Substitutions in a nanobody against a Chengkuizengella minor capsid protein

Target sequence, possibly a single domain of the protein: MFSIESLAEYLENEVIYNYFVNDFPINSPDQTAYLRFDGGYASSEWTSLKRPSFQVIIRGGKNEGKETEQKANEIFQFFHQRKEFEIEGYRIVICLADQSVPFFIGKDENDRPLYSVNFSLTMI

Starting nanobody: EVQLVESGGGLVQAGGSLRLSCVASGITISRKILAWYRQPPGNERDWVATIQRRGTNYADSVKGRFTVSRDNAKNTLYLQMNSLEPEDTATYYCWDNRRNIWGQGTLVTVSS

Predicted starting complex, target first:
Amino acid sequence: MFSIESLAEYLENEVIYNYFVNDFPINSPDQTAYLRFDGGYASSEWTSLKRPSFQVIIRGGKNEGKETEQKANEIFQFFHQRKEFEIEGYRIVICLADQSVPFFIGKDENDRPLYSVNFSLTMI
Amino acid sequence: EVQLVESGGGLVQAGGSLRLSCVASGITISRKILAWYRQPPGNERDWVATIQRRGTNYADSVKGRFTVSRDNAKNTLYLQMNSLEPEDTATYYCWDNRRNIWGQGTLVTVSS
């Protein structure tokens, strides 16, 4: 299985932001996103397809609601329906968002806006 | 066991330069998300710089003066600090994002 850091790197090539994995680091920049694996569906006995899933949480600065939504949409558009790409030699047949638009989670303790996008991968 | 060990700190005059090193063992640093933090005396740790597989990013206070880099052959992360100011005085730590592992730190003191 490839590392979540390799997905972050793949996204970084096309969508500029501050990326981390698994959580927001302490005292990190306001404009930061993280990626994490959040499970997936078991392989079917009938196919060799694996369906891991991952989440991207996107944070912006205080009073940056529109900018944060725009960044979340960029990340959504990069991954949603993306076909036939490769991460660490693993073939990804398709990546699909689990939602139609990024989900606004609310604001954190410092009034920074947060968005979530969940993706499912289908891979061989 | 994964370990990160910083070195290269010391006393330097304002306007001077230092290069910090963070030697990793138990992991390869290639392609890892790594960062430098600093802890000024009596304060919490502040983010300084991040190196991703292809990109780097910097706190506004150090942008243009500090450069983060890695040498995969030596399994070492570097922080080149130029045009040092007294406000840069701190203990500097390297950090592995995925494993949430910190080094023990190296003290940098910038005198006026």
């Amino acid at each position: 299985m490839f590392s979540i850091e390799s997905l972050a790197e793949y996204l970084e090539n096309e969508v500029i932001y501050n990326y981390f994995v698994n959580d927001f680091p302490i005292n990190s920049p306001d404009q930061t996103a993280y990626l994490r694996f959040d499970g997936g569906y078991a392989s079917s006995e009938w196919t060799s397809l694996k369906r891991p899933s991952f989440q991207v949480i996107i944070r912006g600065g205080k009073n940056e609601g529109k900018e944060t939504e725009q960044k979340a949409n960029e990340i959504f558009q990069f991954f949603h329906q993306r076909k036939e790409f490769e991460i660490e030699g693993y073939r990804i047949v398709i990546c699909l968002a689990d939602q139609s638009v990024p989900f606004f989670i609310g604001k954190d303790e410092n009034d920074r806006p947060l968005y979530s996008v969940n993706f499912s991968l289908t891979m061989i | 066991e994964v370990q990160l060990v910083e070195s290269g700190g010391g006393l330097v005059q304002a306007g001077g330069s230092l290069r910090l090193s963070c030697v990793a063992s138990g992991i390869t640093i290639s392609r890892k998300i790594l960062a430098w933090y600093r802890q000024p005396p009596g304060n919490e740790r502040d983010w300084v710089a991040t190196i991703q597989r292809r990109g780097t990013n910097y706190a506004d206070s150090v942008k243009g003066r500090f450069t983060v880099s890695r040498d995969n052959a030596k399994n070492t992360l570097y922080l080149q600090m130029n045009s040092l100011e007294p406000e840069d005085t701190a203990t500097y730590y390297c950090w592995d994002n995925r494993r949430n592992i910190w080094g023990q730190g190296t003290l940098v003191t910038v005198s006026s």

The site on the target combines a helix bearing Glu5, Glu9 and Glu12, a strand running through Tyr19, Phe20 and Val21, and loop residues including Asn18 and Pro25 to Pro29. It is acidic along the helix and offers nonpolar side chains and backbone hydrogen bonds elsewhere. Nothing here has been measured, and all structures and effects on binding come from computation. Residues are numbered sequentially along each chain, without an antibody scheme. Each round alters the binder and is compared with the parent sequence, meaning the best design so far, initially the starting nanobody.

Round 1 makes Ile33Arg in CDR1 and Arg54Glu in CDR2, and the modelled interface deteriorates sharply. In the parent, Ile33 packs against target Glu5 and Phe20, while Arg54 hydrogen-bonds to target Asn13. The variant cannot be placed reliably. A charge at a nonpolar contact and an acid near the acidic helix are both plausible causes.

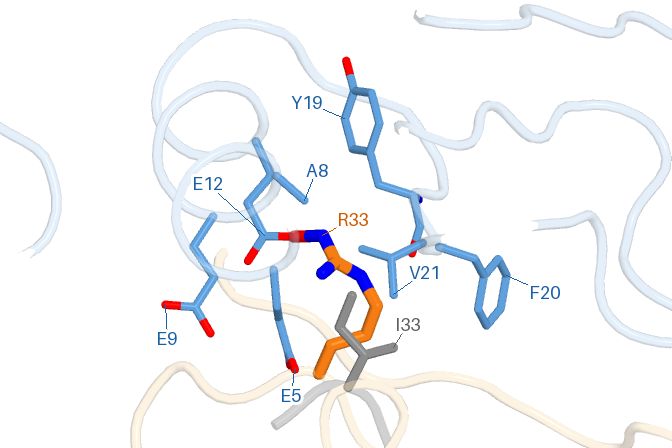
Ile33Arg near target Glu5 and Phe20, with the old side chain gray, the new one orange and target residues blue. The close-ups each come from a single predicted structure, whose polar contacts are dashed; the description keeps to bonds found in a majority of the models.

Round 2 combines Arg54Gly with Arg98Ala in CDR3. Predicted binding is greatly reduced. Arg98 lies against target Glu5 and Val21 in the parent, and alanine has little reach. Removing two positive charges beside an acidic surface may also matter, though no dependable pose emerges to check this.

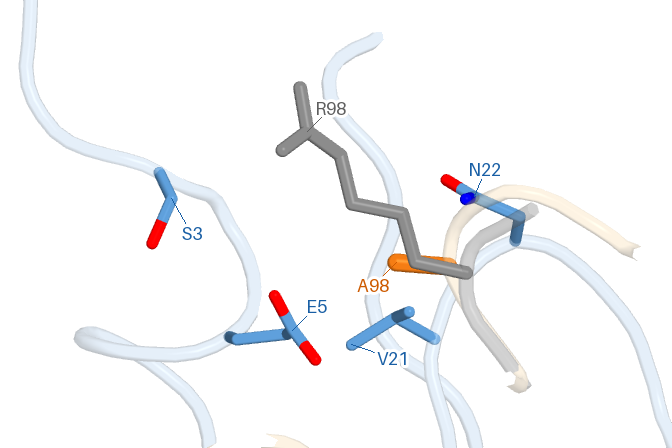
Arg98Ala near target Glu5 and Val21.

In round 3, Gln52Gly with Arg54Gly is far inferior by the score. The parent's Gln52, in CDR2, hydrogen-bonds to target Glu12 and the backbone of Tyr19. Glycine has no side chain to do this, and two extra glycines may loosen the loop. The docking becomes uncertain.

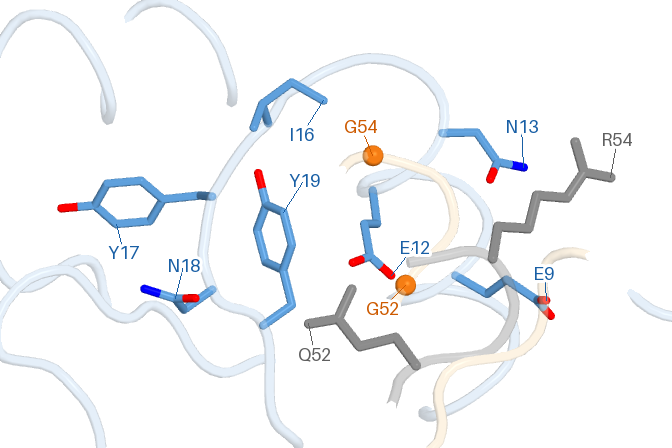
Gln52Gly and Arg54Gly near target Glu12, Asn13 and Tyr19.

Round 4 introduces Lys32Asp in CDR1 and Arg54Asp, and predicted binding drops steeply. Lys32 only grazes target Glu5, but both substitutions turn positive charges negative near the target's glutamates. Repulsion could explain why no clear binding mode remains.

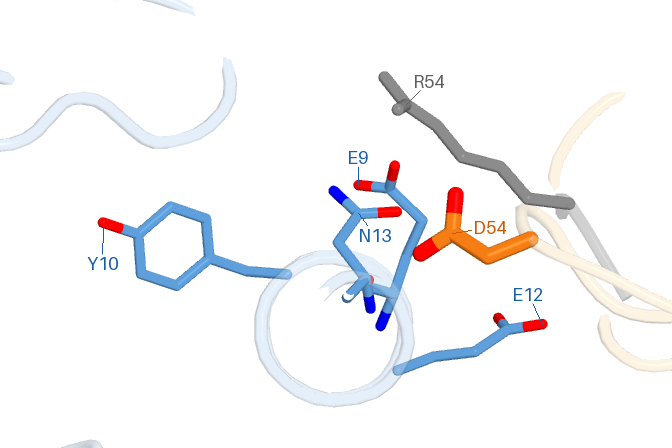
Arg54Asp, overlaid on the parent's pose, near target Glu9, Glu12 and Asn13.

With Ile33Phe and Asn57Ser in round 5, the modelled interface deteriorates badly, leaving no trustworthy pose. A phenyl ring may not fit where isoleucine meets target Phe20. Serine may also be too short to keep the hydrogen bond from CDR2's Asn57 to target Asn18.

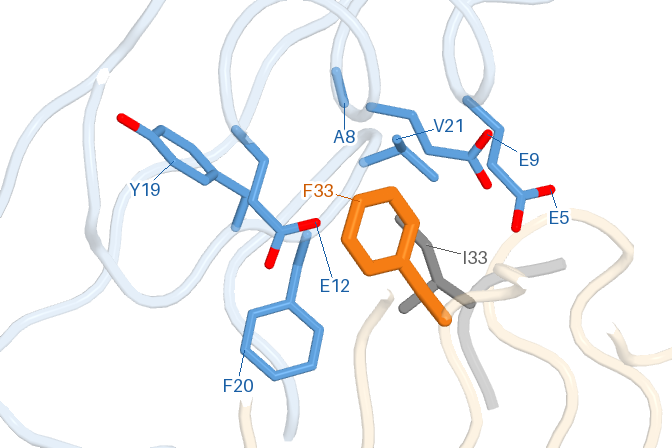
Ile33Phe near target Glu5, Ala8 and Phe20.

Round 6 brings together Ile33Asn, Gly55Tyr and Asn97Tyr, and is much inferior by the score. In the parent, Gly55 in CDR2 bonds through its backbone to target Glu12, and Asn97 in CDR3 rests on target Phe20 and hydrogen-bonds to the Val21 backbone. Two added rings and a polar residue at 33 could each disturb this arrangement, and the variant finds no settled position.

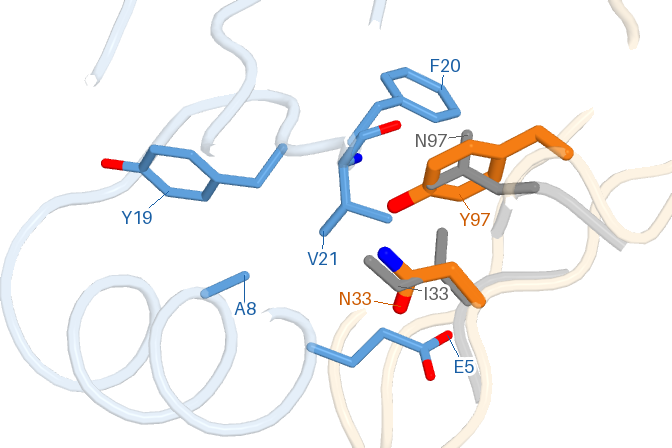
Asn97Tyr and Ile33Asn, overlaid on the parent's pose, near target Phe20 and Val21.

Round 7 tests Arg54Ile and Asn97Phe. Predicted binding is strongly reduced. Neither new side chain can form hydrogen bonds, so the links to target Asn13 and the Val21 backbone are presumably lost, although the complex is too uncertain to read.

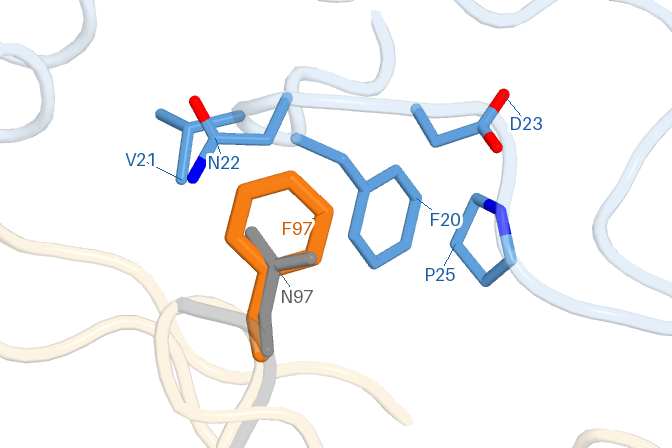
Asn97Phe, overlaid on the parent's pose, near target Phe20, Val21 and Pro25.

For Arg54Asn, Asn57Phe and Asn97Thr in round 8, the modelled interface again deteriorates severely. Positions 54 and 97 stay polar, but their new side chains may lack the reach or geometry to bond with target Asn13 and Val21. Phenylalanine cannot replace the hydrogen bond to target Asn18. No credible pose is found.

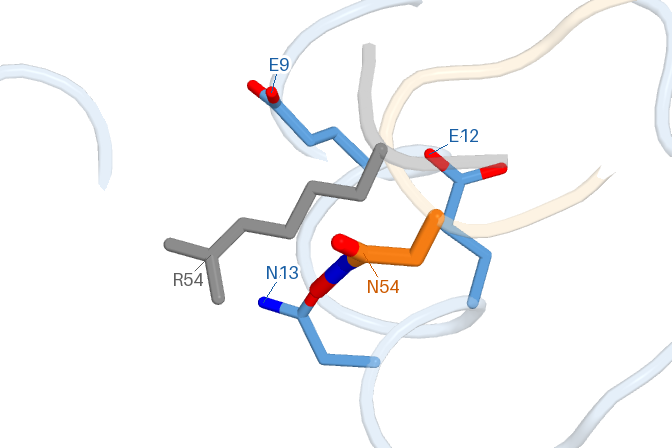
Arg54Asn near target Glu9, Glu12 and Asn13.

Round 9 alters CDR2 with Thr50Glu, Arg54Tyr and Asn57Tyr, and proves far inferior by the score. Thr50 packs on target Phe20 in the parent, probably a poor setting for a carboxylate. Bulky rings also replace the partners of target Asn13 and Asn18. With the placement unresolved, these effects cannot be separated.

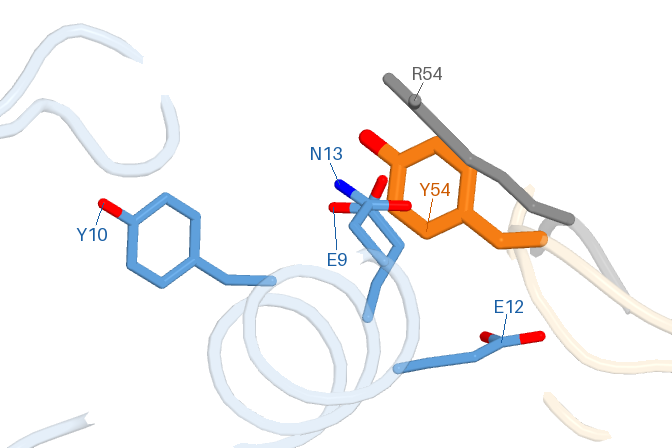
Arg54Tyr, overlaid on the parent's pose, near target Glu9, Glu12 and Asn13.

Round 10 pairs Thr50Pro with Arg98Tyr, and predicted binding is improved. Tyr98 keeps the arginine's contacts with target Glu5 and Val21 and adds Ile4. Pro50 makes only slight contact with target Phe20, but the binder's framework Trp47 now packs there and on target Ser28. Gln52 loses its bond to target Glu12, and Arg54 switches to the backbone of target Asn13. Broader nonpolar packing may account for the gain, though neither substitution is tested alone. Both enter the parent sequence.

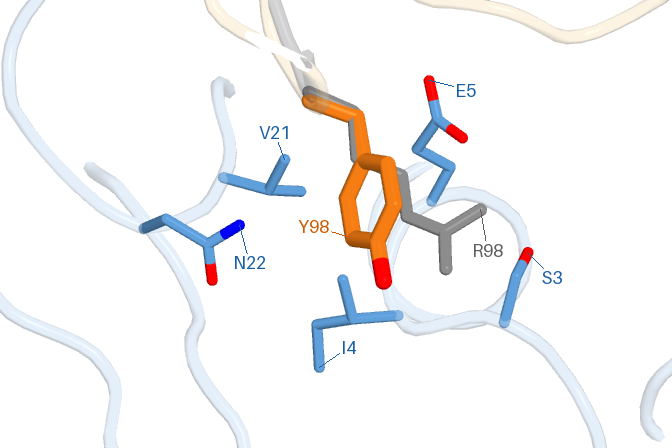
Arg98Tyr near target Ile4, Glu5 and Val21.

In round 11, Gln52Asn and Gly55Ile make the modelled interface deteriorate. Gln52 lies against target Asn18 in this parent, whereas the shorter asparagine holds no stable contact. Ile55 reaches target Ile16, where glycine has no lasting partner, and the binder's Lys32 gains a salt bridge to target Glu5. The contacts do not clearly explain the decline, and the parent stays.

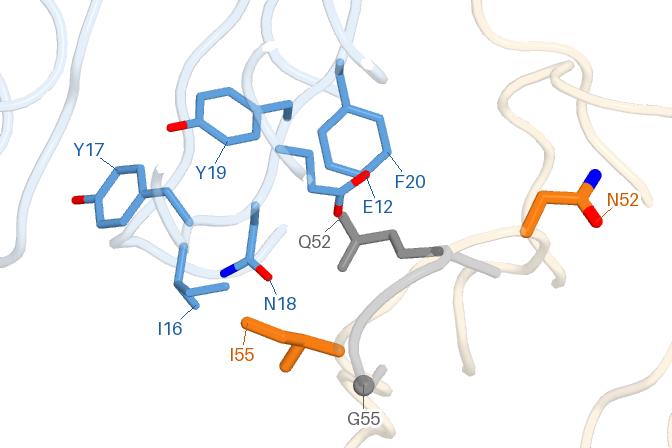
Gln52Asn and Gly55Ile near target Ile16, Asn18 and Tyr19.

Round 12 makes Ile33Val and Asn57Gln. Predicted binding is reduced by a wide margin. Valine keeps the backbone hydrogen bond to target Glu5 and the contact with Phe20, but no longer packs against Glu5. Gln57 still touches target Asn18 and Pro29 and adds a hydrogen bond to Asn18, while the binder's Arg31 loses its salt bridge to target Glu9. The penalty is larger than these modest changes suggest.

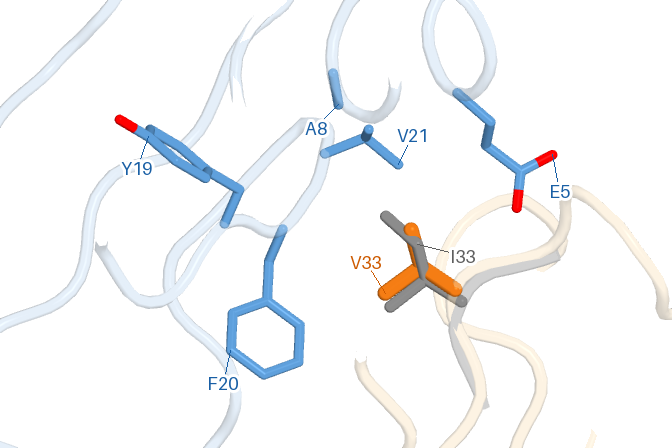
Ile33Val near target Glu5, Ala8 and Phe20.

Round 13, with Arg31Asp in CDR1 and Arg54Asp, is inferior by the score. The Arg31 salt bridge to target Glu9 and the Arg54 bond to the target Asn13 backbone both disappear. The aspartates only brush the target's glutamates, as would be expected of short, like-charged side chains.

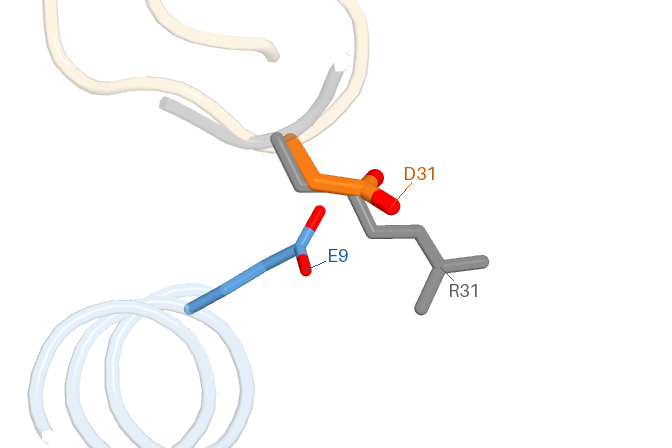
Arg31Asp near target Glu9.

Round 14 applies Pro50Thr, Gln52Asn and Gly55Ile, and the modelled interface improves. The binder shifts, and Thr50 again packs on target Phe20. Asn52 leaves target Asn18 to bond with the Glu5 backbone and touch Glu9, while Ile55 lies along target Glu9, Glu12 and Asn13. Binder residues Glu44, Arg53 and Asn57 gain hydrogen bonds to target Asn27, Ser6 and Glu12, respectively. The binder gives up the Arg31 salt bridge, the Ile33 backbone bond and the Trp47 contact with target Phe20. This variant differs from round 11 only at position 50, so threonine outperforms proline in this background, perhaps by permitting the shift. All three substitutions are carried forward.

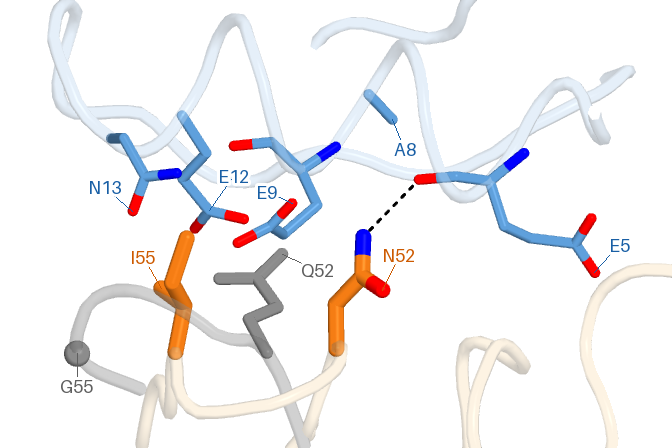
Gln52Asn and Gly55Ile near target Glu5, Glu9 and Glu12, with the old binder overlaid on the new pose.

Round 15 changes CDR3 with Asn97Tyr and Tyr98Leu. Predicted binding falls heavily, and the binder's position becomes unclear. Tyrosine at 97 probably cannot reproduce asparagine's bond to the target Val21 backbone. Leucine may cover less of target Ile4, Glu5, Val21 and Asn22 than the ring at 98 does.

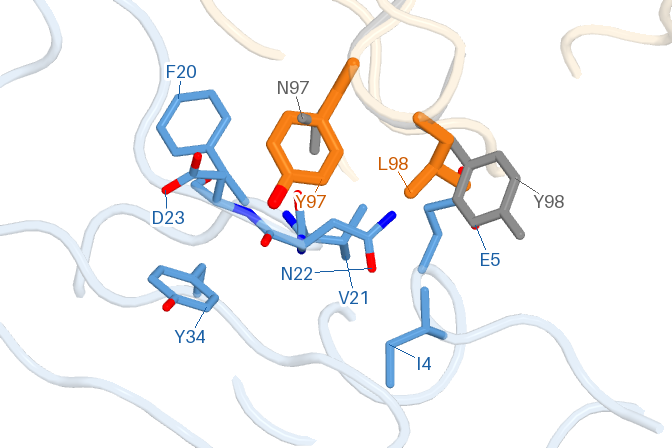
Asn97Tyr and Tyr98Leu, overlaid on the parent's pose, near target Ile4, Phe20 and Val21.

Ile55Gly with Asn97Ser, in round 16, is far inferior by the score. Glycine removes the side chain that lies along the target helix, and serine may fall short of the target Val21 backbone. No reliable complex is obtained, so either could be responsible.

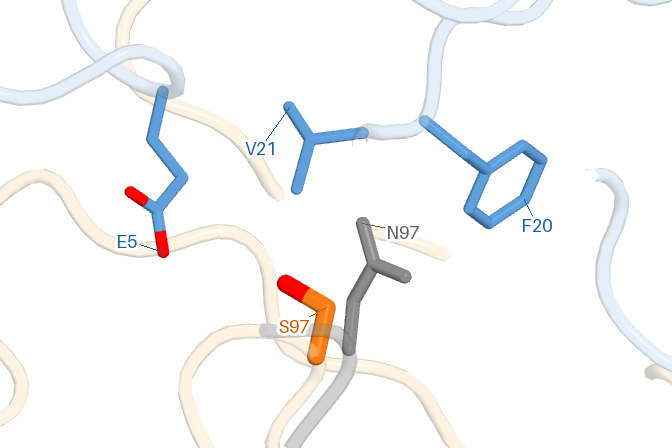
Asn97Ser, overlaid on the parent's pose, near target Phe20 and Val21.

Round 17 introduces Thr50Tyr and Asn52Lys, and predicted binding is improved. Tyr50 keeps the contact with target Phe20, now ring to ring. Lys52 trades asparagine's contacts at target Glu5 and Glu9 for a salt bridge to Glu12, a bond to the Tyr19 backbone and packing on Phe20. Its long chain and charged tip appear to suit this meeting of helix and strand. The binder's Lys32 pairs with target Glu5, and Tyr98 gains a backbone bond to target Asn22. The recent Arg53 and Asn57 hydrogen bonds and the Ile55 contact with target Asn13 are lost. The pair shares the credit and joins the parent sequence.

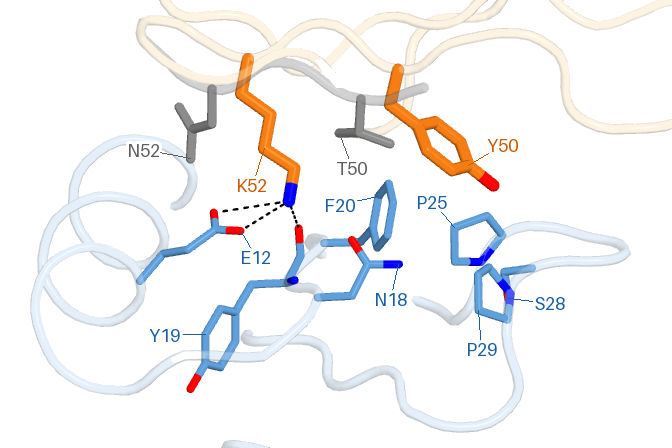
Asn52Lys and Thr50Tyr near target Glu12, Tyr19 and Phe20.

In round 18, Ile33Met, Tyr50Lys and Arg53Met cause the modelled interface to deteriorate sharply, with no convincing pose. Both Ile33 and Tyr50 pack on target Phe20 in the parent, and flexible or charged replacements may fit it less well. Methionine at 53 cannot keep the salt bridge to target Glu9.

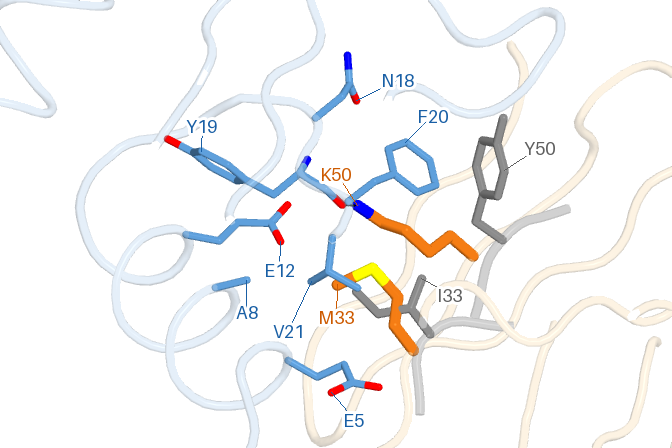
Ile33Met and Tyr50Lys near target Glu5, Tyr19 and Phe20.

The best design is that of round 17. It carries Thr50Tyr, Gln52Lys, Gly55Ile and Arg98Tyr relative to the start, is far superior to it by the score, and has a confidently modelled interface.

Final sequence: EVQLVESGGGLVQAGGSLRLSCVASGITISRKILAWYRQPPGNERDWVAYIKRRITNYADSVKGRFTVSRDNAKNTLYLQMNSLEPEDTATYYCWDNYRNIWGQGTLVTVSS

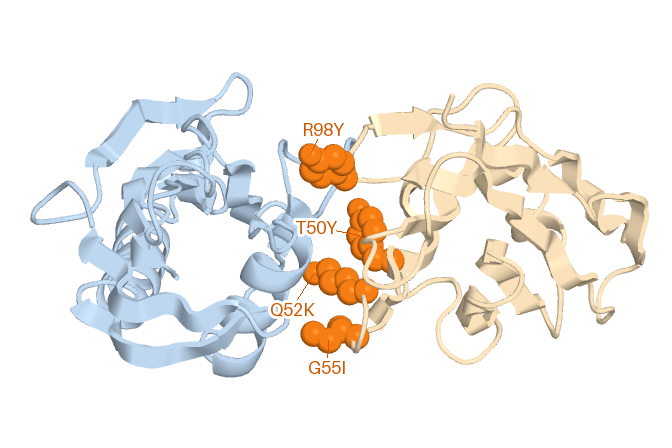
The final complex, with the target pale blue, the binder pale orange and side chains that differ from the start as orange spheres.

For this target, the predictions favor positive charge facing the helix and close packing along the strand. Binder Lys32 pairs with target Glu5, Arg53 and Arg54 with Glu9, and Lys52 with Glu12, which Ile55 also covers. Target Phe20 is surrounded by binder Ile33, Tyr50, Lys52 and Asn97. The small amide of Asn97 bonds to the target Val21 backbone, and an aromatic ring at binder position 98 spreads from target Ile4 to Asn22. The binder's framework holds the target loop, with Tyr37, Arg45 and Trp102 on Ile26 and Glu44 bonded to Asn27, while Trp95 in CDR3 rests on target Pro25.

The predictions disfavor acids at binder positions 31, 32 and 54, either charge at 50, and any tested replacement of Ile33, Arg54, Asn57 or Asn97. These substitutions all come in combinations, so the warnings are inferences. The models favor keeping those four residues and judging positions 50, 52 and 55 together, since the effect of a CDR2 substitution can depend on its neighbours.